# Fitting a nanobody to a Bacillus DUF3221 protein

How does a binder grip a surface where charged, polar and greasy side chains lie side by side? Polar groups give up water on binding and need partners in return, while nonpolar groups need a close fit. A site of strands and loops on a DUF3221 domain-containing protein from Bacillus poses this problem to a 124-residue nanobody.

Target sequence: MRKIGILVLAFFAFISGCNDKEENKIKTPKMQNLVGFILFKDDKSAVFLEGKHAPEKEDFELSQDRLIRKYKNHVVILGLSQIENKEDLVAGKKMKVWFNTLKESDPPKATIKKFNWL

Starting nanobody: QVQLQESGGGLVQAGDSLRLSCAASGRLIGIKNMGWFRQAPGKEREFVAGINLLDDSTHYADFVKGRFTISRDNVKNTVYLQMNSLKPEDTAVYYCAATRFEDDLTDVGEVDYWGQGTQVTVSS

A model of the two together, with the target as the first chain:
Amino acid sequence: MRKIGILVLAFFAFISGCNDKEENKIKTPKMQNLVGFILFKDDKSAVFLEGKHAPEKEDFELSQDRLIRKYKNHVVILGLSQIENKEDLVAGKKMKVWFNTLKESDPPKATIKKFNWL
Amino acid sequence: QVQLQESGGGLVQAGDSLRLSCAASGRLIGIKNMGWFRQAPGKEREFVAGINLLDDSTHYADFVKGRFTISRDNVKNTVYLQMNSLKPEDTAVYYCAATRFEDDLTDVGEVDYWGQGTQVTVSS
Repeated sequence: MRKIGILVLAFFAFISGCNDKEENKIKTPKMQNLVGFILFKDDKSAVFLEGKHAPEKEDFELSQDRLIRKYKNHVVILGLSQIENKEDLVAGKKMKVWFNTLKESDPPKATIKKFNWL
Repeated sequence: QVQLQESGGGLVQAGDSLRLSCAASGRLIGIKNMGWFRQAPGKEREFVAGINLLDDSTHYADFVKGRFTISRDNVKNTVYLQMNSLKPEDTAVYYCAATRFEDDLTDVGEVDYWGQGTQVTVSS
């Protein structure tokens, strides 16, 4: 399990005997995020268009290569292996996705950990 | 894949002002925050100022309060640090930083991309 997310705020900062709780400090993992829309998906991955504005109707009929030519680096491939509710994903609906790292491939890729609808 | 290029450093006298610039280029998708850090000789790199690119909110280290101002030009993908009332203890290499984390940028460990740095030297 990858859960490293316990936040303990220690107000005992360095009062002579520092109790920064460095010995027991709990750190919440930070994740990156993108806002956008799924255009296509299968069991393992989704084609995601990053941006605030909904995709055009024609975008749902374009190939991945054509989307990349049209939108360049705003097309991102999402890996779905780490989410358990991937059947809830809906194309064309505005969403936020979270991930640890954006892989700098062409197109960019991210294995998402969670998502929320916006 | 993100390149950050600082400029505007130099040698100045105590009390002077300088304006640093950081031009961002490359794959800027998902960059949420930019900011400035500095590193004096023999010291750890420390946070100076940060700006959230979504809402333009700004944050400063305590030692900077009232003297430095961070701002940006969205069209040019450039972030600025206006440094007024410079003191000899402000002497350092100043680094532009960018992150894809949504939380305010205040920690070296949160930085995804660094610039090469620009030297600021403040003489008495």

All structures and binding effects described here come from computation, not from measurement. Residues are numbered sequentially along each chain, without an antibody numbering scheme. Each variant is built on and compared with the template, meaning the best design so far.

## 1. K32P

Binder K32, in CDR1, packs against target N33 and hydrogen-bonds to it, backbone included. How is K32P expected to bind relative to the template?

Result: Binding is likely much impaired. No reliable bound arrangement emerges. Proline cannot donate lysine's hydrogen bonds and also restricts the backbone, and either effect could be responsible.

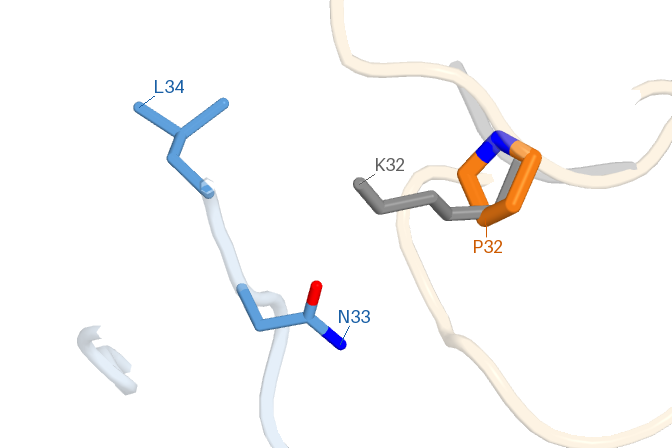
K32P near target N33 and L34, overlaid on the template's pose, with the old side chain gray, the new one orange and target residues blue. The close-ups each come from a single predicted structure, whose polar contacts are dashed; the text follows the consensus of the predictions, so the two can differ.

## 2. G26Y/D112N

Binder G26, in CDR1, has no lasting target contact, and D112, in CDR3, only grazes target Q32. Does G26Y/D112N give a stronger binder, a weaker one or no change?

Result: A much stronger binder is predicted, and it becomes the template. Y26 packs against target H74, while N112 still just brushes Q32. Binder R27 and I29 gain contacts with target N73, and binder R100 hydrogen-bonds to Q32, although binder Q1 and R27 give up some contacts elsewhere. Added aromatic packing or the removal of a negative charge could help, but their effects cannot be separated.

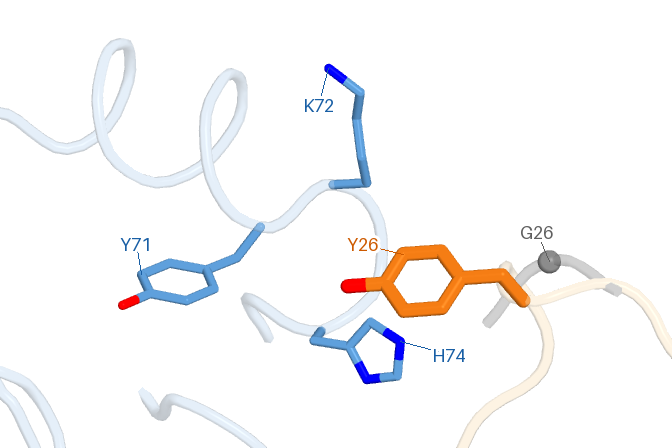
G26Y near target Y71, K72 and H74, with the template overlaid on the variant's pose.

## 3. R100F

Binder R100, in CDR3, hydrogen-bonds to target Q32 and lies against Q32 and L102. Does R100F make the association less stable?

Result: Yes, the modelled association is far less stable. F100 keeps only the packing on Q32, the binder shifts, and CDR1 loses contacts with target N33, N73 and H74. Arginine's long chain and polar tip probably serve this mixed surface better than a rigid ring.

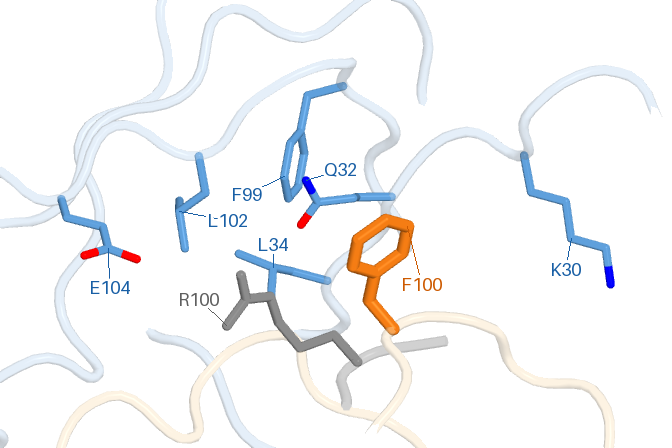
R100F with target Q32, L34, L102 and E104.

## 4. G30R/D107E

Binder G30, in CDR1, lightly touches target N33, L34 and E50, while D107, in CDR3, makes no consistent contact. What is the expected effect of G30R/D107E?

Result: Binding is likely to suffer greatly, and the complex cannot be modelled with confidence. Arginine may be too large for glycine's place so near the target, but a contribution from D107E cannot be excluded.

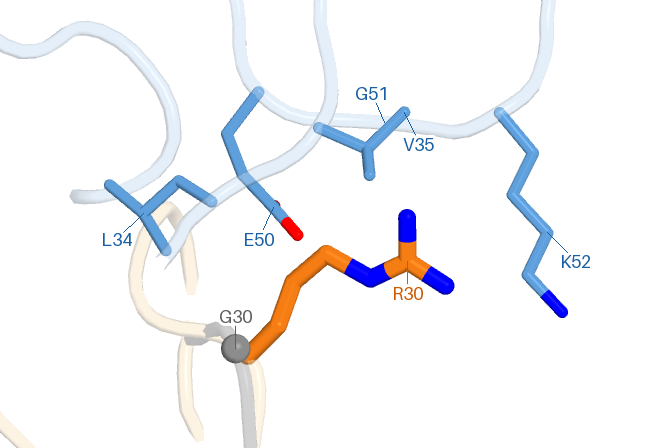
G30R near target L34, E50 and K52, overlaid on the template's pose.

## 5. I29V

Binder I29, in CDR1, nestles against target L34, E50, N73, H74 and L102. Does I29V strengthen binding, weaken it or leave it unchanged?

Result: The prediction is a weaker binder. V29 still meets L34, E50 and N73 but no longer reaches H74 or L102. Valine is a carbon shorter and probably leaves this space underfilled.

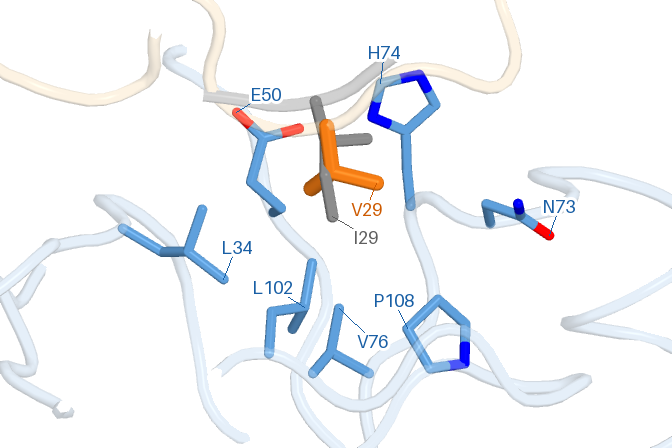
I29V among target L34, E50, N73, H74 and L102.

## 6. Y113L

Binder Y113, in CDR3, rests on target E104 and hydrogen-bonds to it. Does Y113L destabilize the complex?

Result: Yes, computed stability falls sharply. L113 hardly reaches E104, and a new contact between binder I29 and target P108 does not compensate. The carboxylate probably needs tyrosine's reach and hydroxyl, both of which leucine lacks.

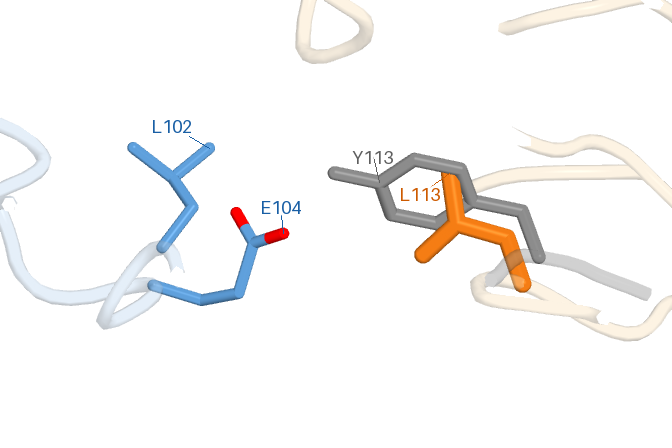
Y113L beside target L102 and E104.

## 7. F101H

Binder F101, in CDR3, lies along target K30, M31 and Q32. How should F101H compare with the template?

Result: Binding is likely impaired. H101 hydrogen-bonds to the K30 backbone and stays against Q32, but its packing on K30 and M31 disappears, as does the salt bridge from binder E110 to K30. Nonpolar contact here seems worth more than the new hydrogen bond.

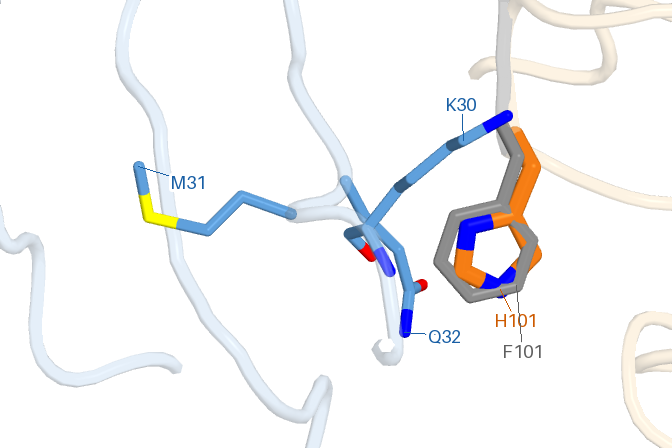
F101H along target K30, M31 and Q32.

## 8. D103L

Binder D103, in CDR3, forms a salt bridge with target K30. Is the D103L variant stronger, weaker or unchanged?

Result: It is predicted to bind far more weakly. L103 finds no lasting contact, and the binder moves on the target. Leucine cannot pair with lysine's charge, which suggests that the salt bridge helps to hold CDR3 in place.

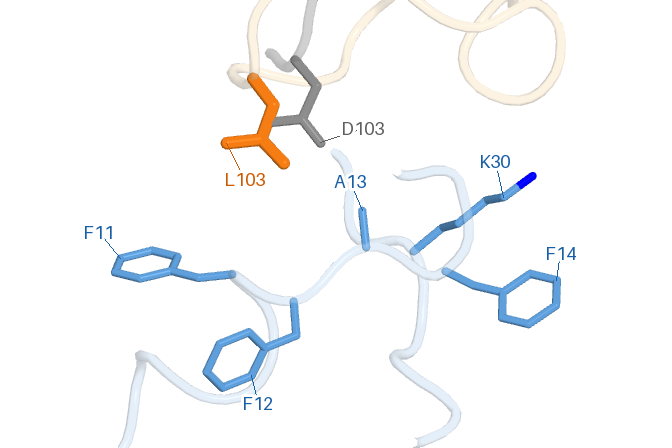
D103L with target K30 and the stretch from F11 to F14.

## 9. F101M

The template still has F101 packed along target K30, M31 and Q32. Does F101M make the association less stable?

Result: No, the modelled association becomes more stable, and this variant is the new template. M101 packs on K30 and Q32. The backbone of binder R100 gains a hydrogen bond to the backbone of target N33, and binder N112 settles against Q32, though binder I29 loses target L102. Methionine is nonpolar, unlike histidine, and more flexible than either ring, so it may let CDR3 sit closer to the target strand.

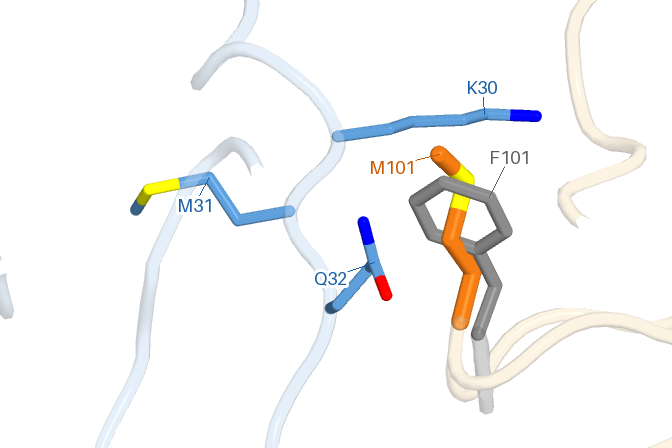
F101M along target K30, M31 and Q32.

## 10. I29W

Binder I29 now touches target L34, E50, N73 and H74. What binding outcome is expected for I29W?

Result: Binding is likely much poorer, with no dependable placement of the nanobody. Tryptophan's broad ring system is probably too bulky for a space that accommodates isoleucine.

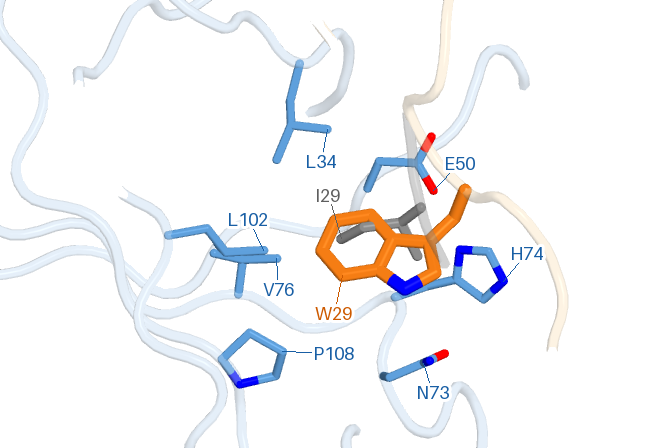
I29W among target L34, E50, N73 and H74.

## 11. T106V

Binder T106, in CDR3, has no persistent contact with the target. Does T106V give stronger, weaker or unchanged binding?

Result: Essentially no change is predicted, and the template keeps T106. V106 also stays clear of the target. Exchanging a hydroxyl for a methyl group preserves the shape and presumably matters little away from the interface.

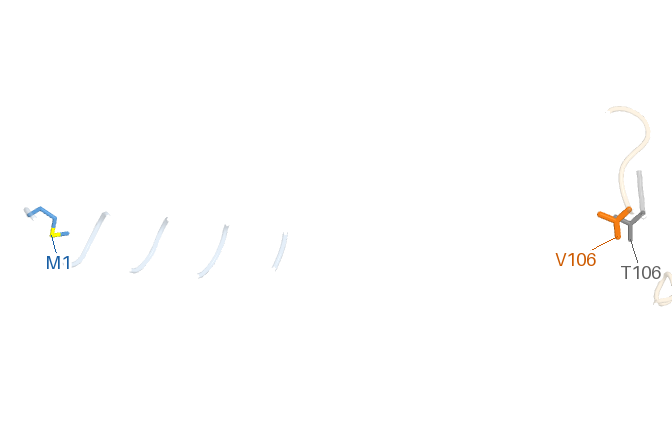
T106V shown with target M1.

## 12. I29K

Binder I29 packs against a patch made of target L34, N73, H74 and the acidic E50. Does I29K destabilize the association?

Result: Yes, it is expected to be far less stable, and no credible complex emerges. Although E50 is a possible partner, lysine would probably have to shed water from its charge while giving up isoleucine's branched packing.

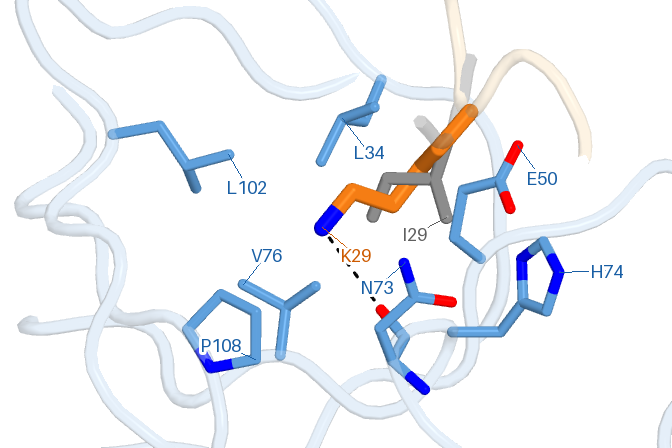
I29K among target L34, E50, N73 and H74.

## 13. I29P/N112D

Binder I29 contacts target L34, E50, N73 and H74, and binder N112 leans on target Q32. How is I29P/N112D expected to compare with the template?

Result: Binding is likely severely impaired, and the nanobody's position is uncertain. Proline may distort CDR1 and underfill the patch. Aspartate at binder position 112 allows a bound pose in the starting design, which casts suspicion on I29P, but neither change is tested alone.

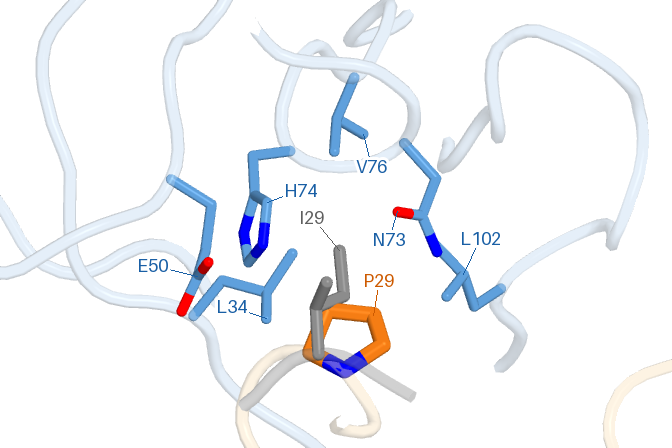
I29P near target L34, E50, N73 and H74, overlaid on the template's pose.

## 14. E102D

Binder E102, in CDR3, hydrogen-bonds to target N33 and forms a salt bridge with target K96. Does E102D make a stronger binder, a weaker one or no difference?

Result: A stronger binder is predicted, and it takes over as the template. D102 keeps both interactions, and the backbone of binder R100 gains a further hydrogen bond to N33, while binder M101 loses its packing on target Q32. The shorter acid may draw the loop toward N33, with less side-chain freedom to lose on binding.

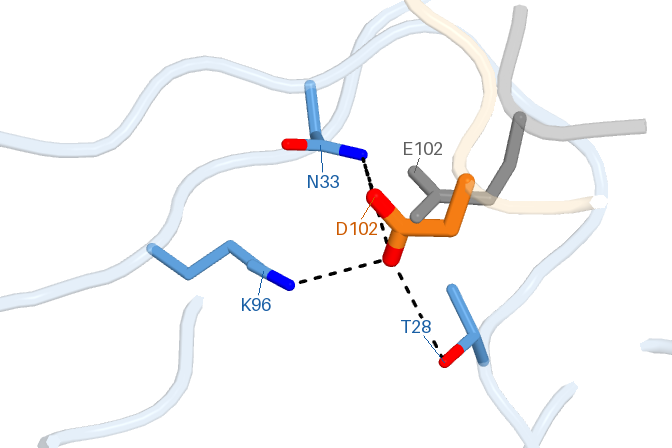
E102D with target T28, N33 and K96.

## 15. K32Y

Binder K32 still hydrogen-bonds to target N33, including its backbone. Does K32Y make the complex less stable?

Result: Yes, predicted stability drops steeply, and no convincing pose is found. Tyrosine can donate a hydrogen bond, but its stiff ring probably cannot position the donor as lysine does. Together with K32P, this suggests a need for a flexible donor here.

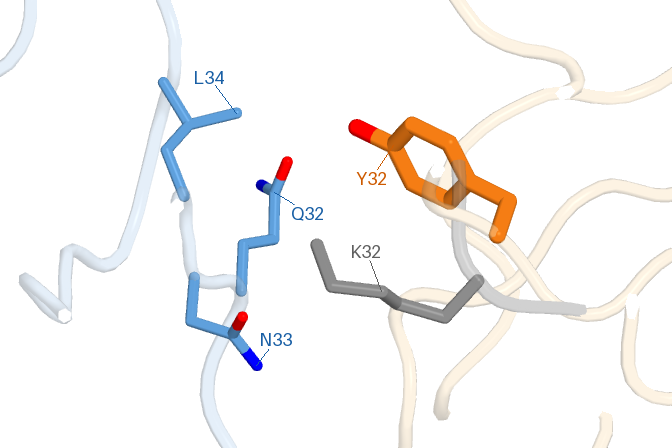
K32Y near target Q32, N33 and L34, overlaid on the template's pose.

## 16. R100Y/N112L

Binder R100 hydrogen-bonds to target Q32, packs on Q32 and L102, and bonds to N33 through its backbone. Binder N112 also packs on Q32. What is expected of R100Y/N112L?

Result: Binding is likely much impaired. Y100 packs on target Q32, L34 and L102 and makes backbone hydrogen bonds to Q32 and N33, while L112 stays on Q32. However, the binder shifts and its M101 loses target M31. The many remaining contacts do not explain so large a drop. R100F hints that a ring suits this position poorly, but N112L may share the cost.

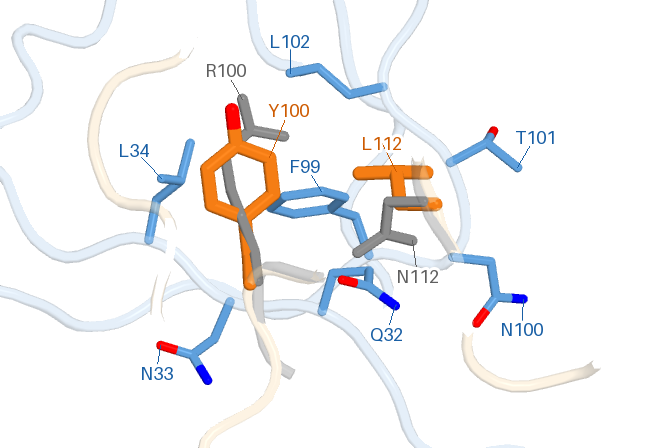
R100Y/N112L near target Q32, N33, L34 and L102, with the template overlaid on the variant's pose.

## 17. M101F/D107Q

Binder M101 packs on target K30 and M31, while binder D107 has no regular partner on the target. Is M101F/D107Q stronger, weaker or about the same?

Result: A far weaker binder is predicted, with no well-defined complex. M101F reverses a favorable change, yet earlier templates dock with phenylalanine there. D107Q, or the ring's fit next to binder D102, may add to the loss, and the contacts do not settle which.

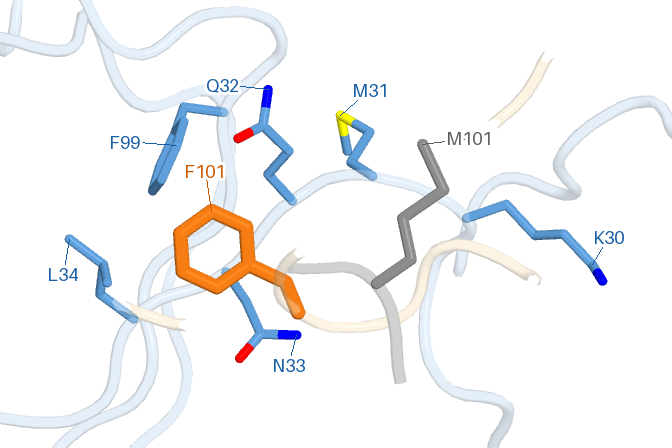
M101F near target K30, M31 and Q32, overlaid on the template's pose.

## 18. I29L/D102E

Binder I29 sits against target L34, E50, N73 and H74, and binder D102 engages target N33 and K96. Does I29L/D102E make the association less stable?

Result: Yes, the computed association is less stable. L29 keeps L34, N73 and H74 but misses E50. E102 retains the K96 salt bridge, but its hydrogen bond to N33 is lost, along with one from the backbone of binder R100. Undoing E102D probably accounts for some of the decline, so leucine's own effect remains uncertain.

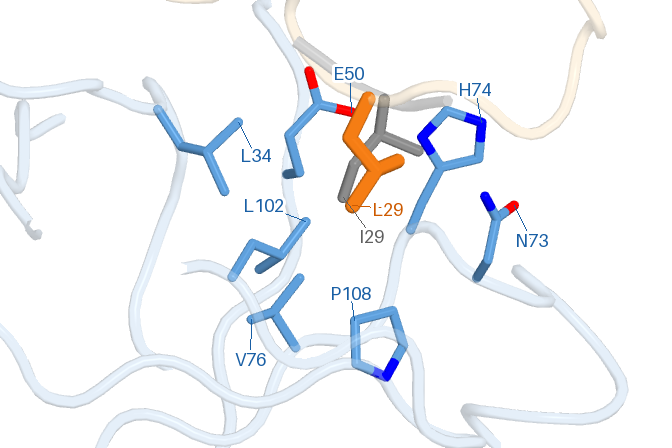
I29L among target L34, E50, N73 and H74.

## What does this target want from a binder?

The best design is variant 14, which carries G26Y/F101M/E102D/D112N. It is predicted to bind far better than the starting nanobody, with a confidently modelled interface.

Final sequence: QVQLQESGGGLVQAGDSLRLSCAASYRLIGIKNMGWFRQAPGKEREFVAGINLLDDSTHYADFVKGRFTISRDNVKNTVYLQMNSLKPEDTAVYYCAATRMDDDLTDVGEVNYWGQGTQVTVSS

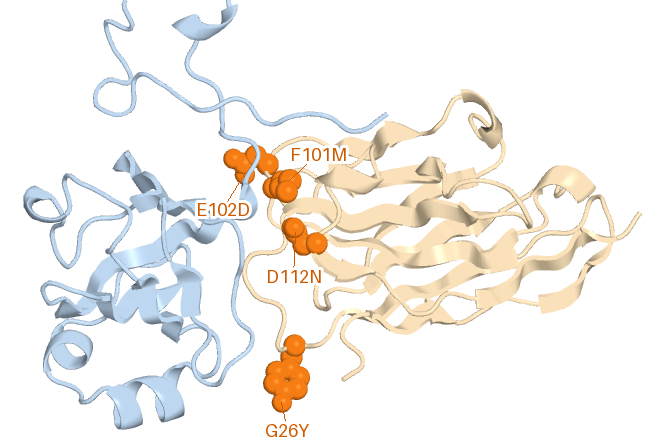
The final complex, with the target pale blue, the binder pale orange and side chains that differ from the start as orange spheres.

The predictions favor a CDR3 that follows the target from K30 to N33. Binder position 100 suits arginine, whose side chain engages target Q32 and L102 while its backbone bonds to N33. Position 101 prefers flexible, nonpolar methionine against target K30 and M31. Charges and polar groups are paired around this core: the short acid of binder D102 with target N33 and K96, binder D103 and E110 with target K30, and the hydroxyl of binder Y113 with target E104.

In CDR1, the predictions favor isoleucine at position 29, fitted against target L34, E50, N73 and H74, and lysine at position 32 as a donor to target N33. The backbone of binder R27 adds a hydrogen bond to target N73. Binder Y26 and N112 are supported only as a pair, and of these only N112, against target Q32, shows a steady contact in the final model.

The modelled outcomes argue against smaller, much bulkier or charged side chains at binder position 29, proline or tyrosine at 32, aromatic rings at 100, histidine at 101, and leucine in place of the polar partners at 103 and 113. Changes at binder positions 30 and 107 call for caution, since they appear only in paired variants that fare poorly.